The target is TetX, a bacterial tetracycline-inactivating enzyme, represented by this segment: MNLLSDKNVAIIGGGPVGLTMAKLLQQNGIDVSVYERDNDREARIFGGTLDLHKGSGQEAMKKAGLLQTYYDLALPMGVNIADEKGNILSTKNVKPENRFDNPEINRNDLRAILLNSLENDTVIWDRKLVMLEPGKKKWTLTFENKPSETADLLFLPMAGCPR

Its site combines an exposed β-strand with a largely hydrophobic helical surface. Every structure here is computed, as is every judgment of stronger or weaker binding; nothing is measured.

The starting minibinder, our current lead, is: MNTIKFMFLFPLDTDDDDEVFELDVEANEDNPEEKIKDLKKKVKKKEKKAKKKGKNKDLMDILEFIIELISPLLKMFLG

The binder's first strand pairs with the target's: binder Lys5, Met7 and Leu9 form backbone hydrogen bonds with target Met158, Leu156 and Leu154, respectively. This alignment is called the register. The binder's second helix covers the helical surface. All mutations are in the binder.

The p.Phe8Ile/p.Phe77Tyr variant is predicted to bind TetX worse. In the first strand, Phe8 reaches target Met21 and Phe155, whereas the smaller isoleucine meets Leu153 instead. At the helix's end, Tyr77 keeps target Pro16 and Val17 but trades Leu50 for Ala159. Lost aromatic bulk or a hydroxyl in greasy surroundings could be responsible.

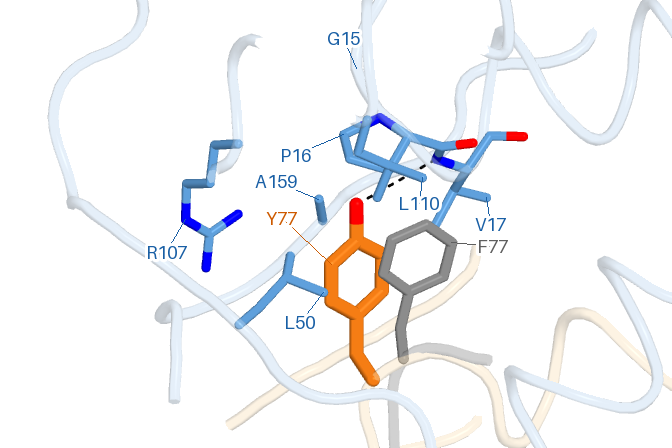
Binder p.Phe77Tyr, old side chain gray and new orange, with target residues including Pro16, Val17 and Ala159 in blue. Throughout, dashed lines are the polar contacts of just the one model drawn; the text goes by what most predictions agree on, which may be fewer bonds.

Against TetX, p.Asp18Glu/p.Leu69Val is computed to be unfavorable. Helix residue Leu69 spans target Met21, Leu24 and Leu25, but valine reaches only Leu24, probably leaving the patch underfilled. Loop residue 18, previously without a steady partner, merely grazes target Gly135 and Lys136.

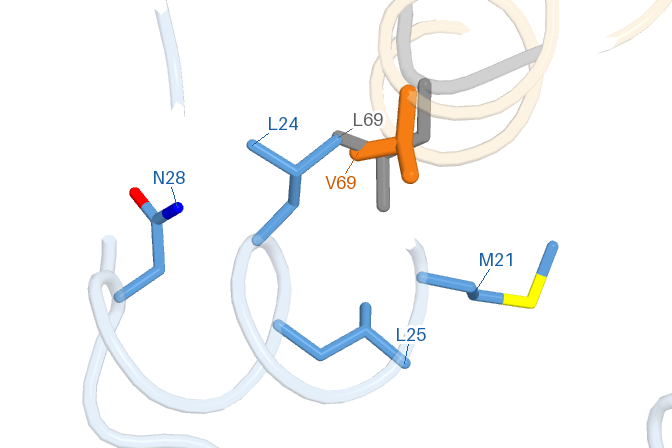
Binder p.Leu69Val beside target Met21, Leu24, Leu25 and Asn28.

The predicted outcome of p.Phe8Ile/p.Pro11Asp is a loss of engagement. Position 8 again gives up target Met21 and Phe155. Loop residue Pro11 rests on target Lys137, Lys138 and Trp139, while aspartate only brushes Lys137 despite their opposite charges. The strand also slides by two residues, pairing binder Thr3 with target Met158.

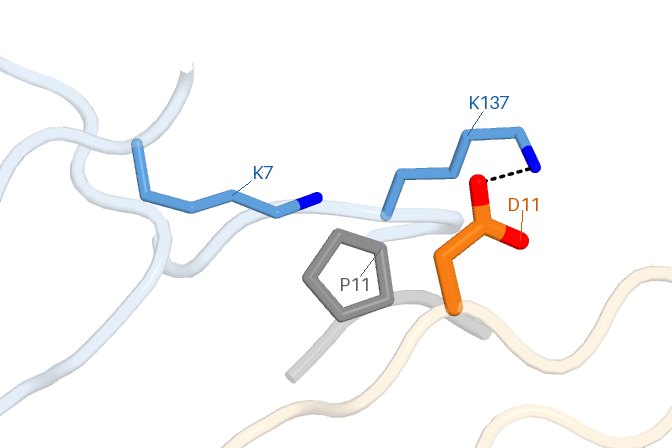
Binder p.Pro11Asp near target Lys7 and Lys137, with the old binder laid onto the new pose.

The p.Phe65Leu/p.Leu73Ile variant is predicted to bind better and becomes the current lead. Along the helix, Leu65 keeps target Asn28 and exchanges Ile30 for Leu25. Ile73 keeps target Val17 and Thr20 and exchanges Phe155 for Met21 and Leu24. A closer fit to the target helix may explain the gain, though neither mutation can claim it alone.

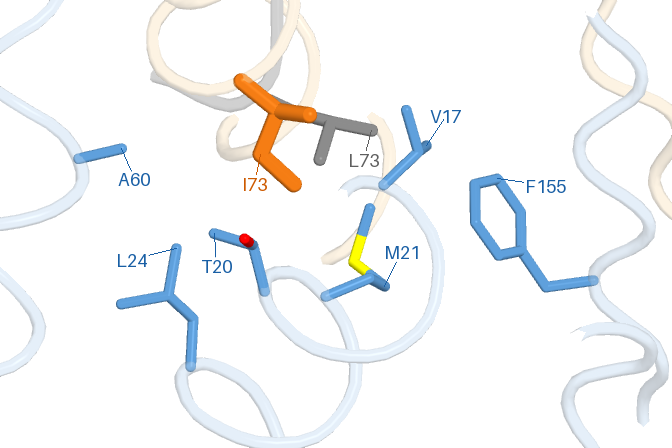
Binder p.Leu73Ile among target Val17, Thr20, Met21, Leu24 and Phe155.

For binding, p.Ile70Glu/p.Lys75Glu is modelled as strongly unfavorable. On the helix, Lys75 leans on target Ser56, and its replacement hydrogen-bonds to target His53, Ser56 and Gly57. However, position 70, which only skims target Met21, now holds a charge near that residue and target Phe155. Stripping water from carboxylates may cost more than the bonds repay.

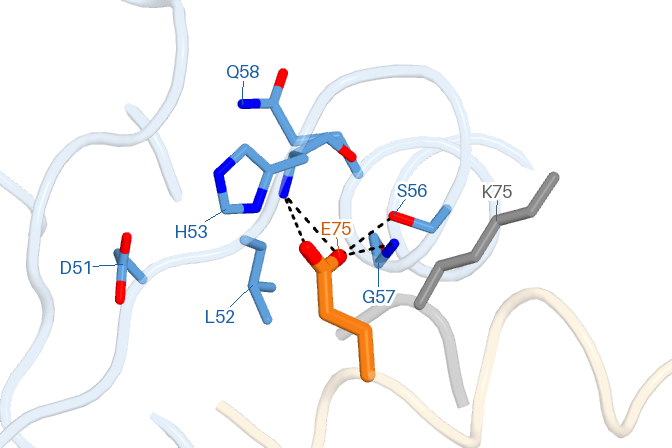
Binder p.Lys75Glu beside target Leu52, His53, Ser56 and Gly57.

The computed outcome of p.Leu63Ile/p.Ile73Leu is improved engagement, making this the current lead. Helix position 63 still touches target Leu153, while the restored Leu73 keeps target Thr20 and Met21 but releases Val17 and Leu24. These local contacts hardly explain the gain, but the register also moves: binder Thr3, Lys5 and Met7 now pair with target Met158, Leu156 and Leu154. The Met7 side chain nestles among target Leu132, Trp139, Leu154 and Leu156. A similar slide accompanies p.Phe8Ile/p.Pro11Asp, so register alone is no guarantee.

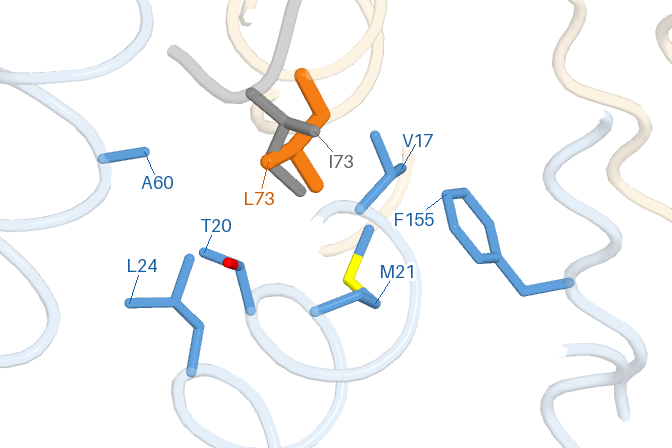
Binder p.Ile73Leu among target Val17, Thr20, Met21 and Leu24.

The p.Met7Val/p.Asp58Tyr variant is expected to bind far worse. Of methionine's target partners, Val7 retains only Leu156, and the strand returns to its starting register. Valine is probably too short for this hydrophobic cluster. On the helix, Tyr58 loses aspartate's hydrogen bond to target Ser5 and lies against target Ser5 and Lys7.

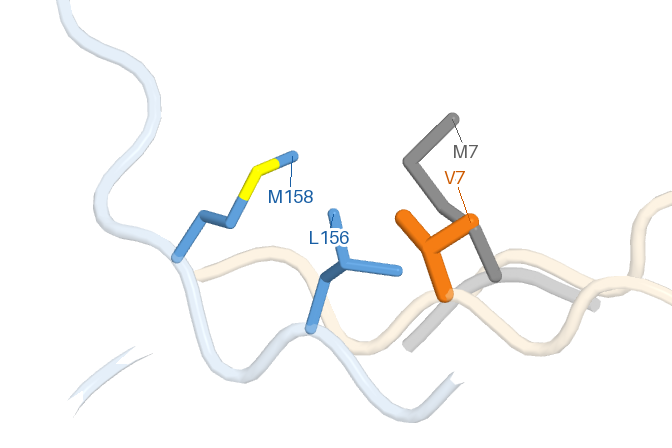
Binder p.Met7Val near target Leu156 and Met158, with the old binder overlaid on the new pose.

At this site, p.Phe6Ile/p.Met7Thr is predicted to be highly unfavorable. Strand position 6 moves from target Leu153 to Phe155. Thr7 makes a backbone bond to target Leu156, as in the starting register, but loses methionine's packing, plausibly because it is short and polar.

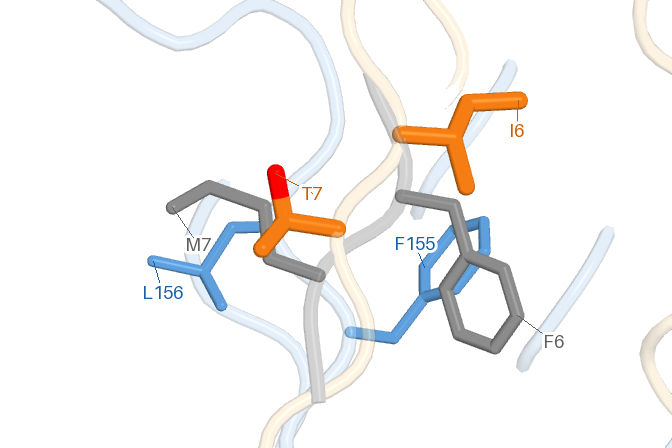
Binder p.Phe6Ile/p.Met7Thr near target Phe155 and Leu156, with the old binder overlaid on the new pose.

The modelled outcome of p.Lys5Ala/p.Pro11Leu is a large loss. Lys5 lies along target Leu156, whereas alanine loses that packing and pairs with target Met158 in the starting register. Unlike the current lead's proline, Leu11 contacts target Pro134, Lys137, Lys138 and Trp139. Either mutation might encourage the slip.

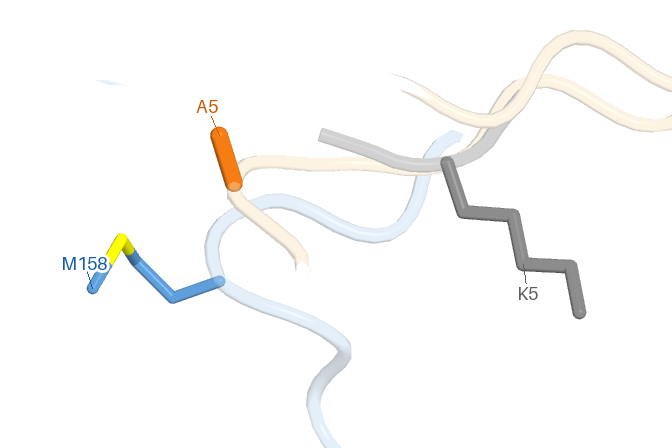
Binder p.Lys5Ala near target Met158, with the old binder overlaid on the new pose.

The p.Val20Ile/p.Asp58Ala variant is predicted to bind better and takes over as the current lead. In the second strand, Ile20 keeps valine's partners, target Pro134 and Trp139, perhaps covering them more fully. Ala58 still touches target Ser5, giving up a hydrogen bond but removing a negative charge near target Asp6. Less repulsion may help; Tyr58 also removes that charge, but the accompanying loss of Met7 could mask any benefit.

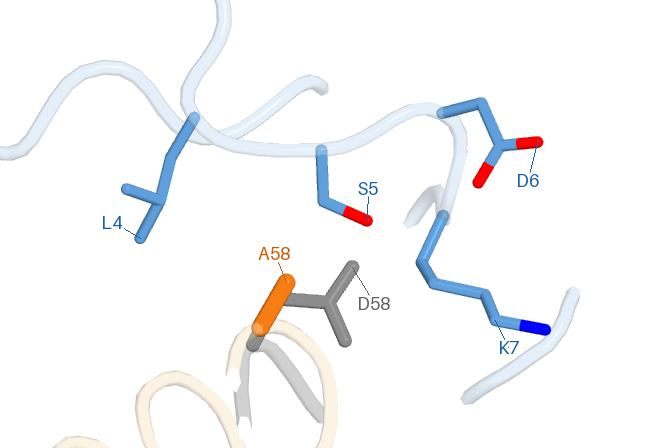
Binder p.Asp58Ala beside target Leu4, Ser5, Asp6 and Lys7.

Against TetX, p.Met7Thr/p.Phe8Val is computed to be very unfavorable. Thr7 keeps target Leu156 but loses Trp139 and Leu154 as the starting register returns. Val8 adds target Phe155 to the existing Leu153 contact, apparently without compensating.

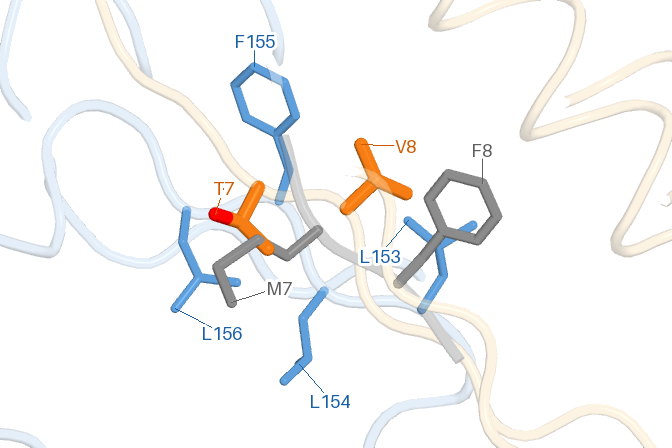
Binder p.Met7Thr/p.Phe8Val along target Leu153 to Leu156, with the old binder overlaid on the new pose.

The predicted outcome of p.Met7Thr/p.Leu73Ile is a steep drop in engagement. Thr7 again surrenders target Trp139 and Leu154, and the register slips back. Ile73 adds target Val17 and Leu24 to leucine's contacts, but wider helix packing does not rescue the design.

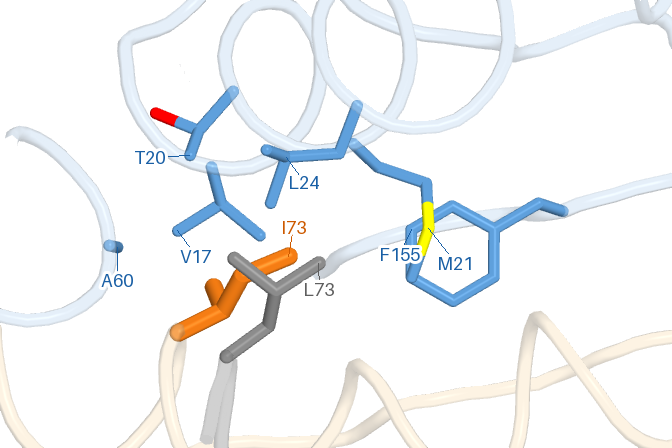
Binder p.Leu73Ile facing target Val17, Thr20, Met21 and Leu24.

The p.Leu59Met/p.Leu73Ile variant is expected to bind much worse. On the helix, Met59 extends beyond leucine's partner, target Leu153, to target Lys7 and Asp152, and Ile73 again broadens its contacts. These additions do not explain the loss. The strand reverts even with Met7 present, suggesting that helix packing influences the register.

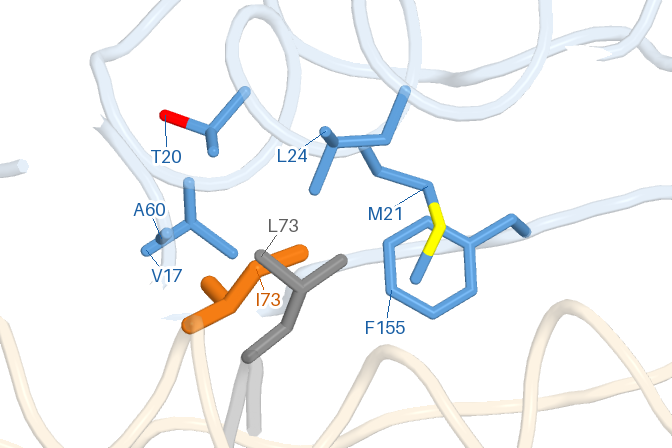
Binder p.Leu73Ile with target Val17, Thr20, Met21, Leu24 and Phe155.

For binding, p.Phe8Val/p.Pro11Leu is modelled as unfavorable. Val8 gains target Phe155, and Leu11 settles on target Pro134, Lys137, Lys138 and Trp139, where proline has no steady hold. The starting register returns, so the new contacts may come at the expense of a better arrangement.

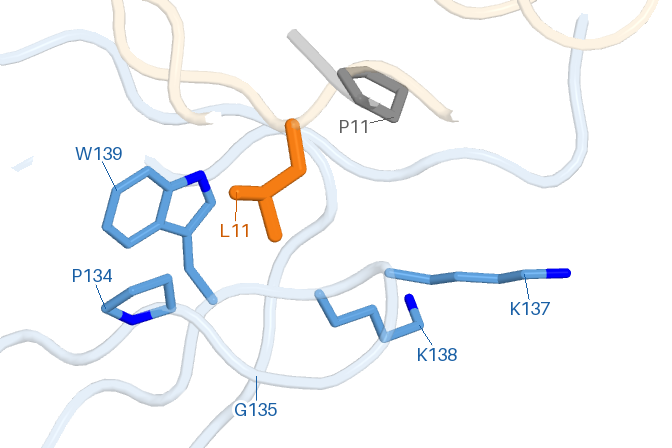
Binder p.Pro11Leu near target Pro134, Lys137, Lys138 and Trp139, with the old binder overlaid on the new pose.

The computed outcome of p.Met7Thr/p.Leu59Met is a large loss of engagement. Met59 again adds target Lys7 and Asp152, while Thr7 loses target Trp139 and Leu154 and pairs in the starting register. Every design replacing Met7 fares far worse, which implicates that side chain, although it is never mutated alone.

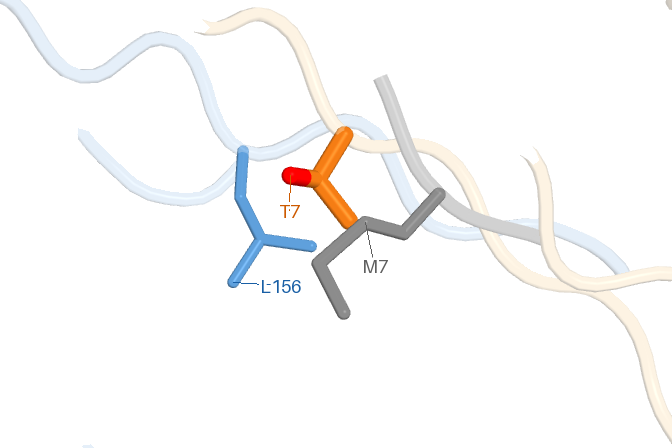
Binder p.Met7Thr near target Leu156, with the old binder overlaid on the new pose.

The best design overall carries p.Val20Ile/p.Asp58Ala/p.Leu63Ile/p.Phe65Leu, with position 73 back at leucine. Its interface is confidently modelled, and it is predicted to bind far better than the start: MNTIKFMFLFPLDTDDDDEIFELDVEANEDNPEEKIKDLKKKVKKKEKKAKKKGKNKALMDIIELIIELISPLLKMFLG

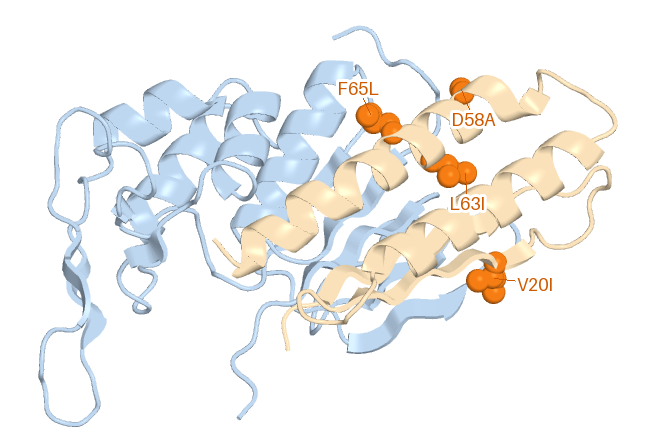
The final complex, target pale blue and binder pale orange, with side chains that differ from the start as orange spheres.

The predictions favor a binder whose Thr3, Lys5 and Met7 backbones pair with target Met158, Leu156 and Leu154. Position 7 appears to need a long hydrophobic side chain that reaches target Trp139, which binder Leu9 and Ile20 also cover. The aromatic binder residues Phe6 and Phe8 lie on target Leu153, and binder Asp18 forms a salt bridge with target Lys137.

On the binder's helix, they favor leucines at 65, 69 and 73, with hydrophobic Ile66, Met76 and Phe77, over the target surface from Pro16 to Asn28. Binder Leu59, Ile63 and a small, neutral residue at 58 complete the preferred combination.

Because mutations come in pairs, the warnings are inferences: avoid shortening binder positions 5 to 8 or 69, putting leucine at 11 or methionine at 59, or introducing glutamates at 70 and 75 together. Added contacts bring no predicted benefit when the strand slips back to its starting register.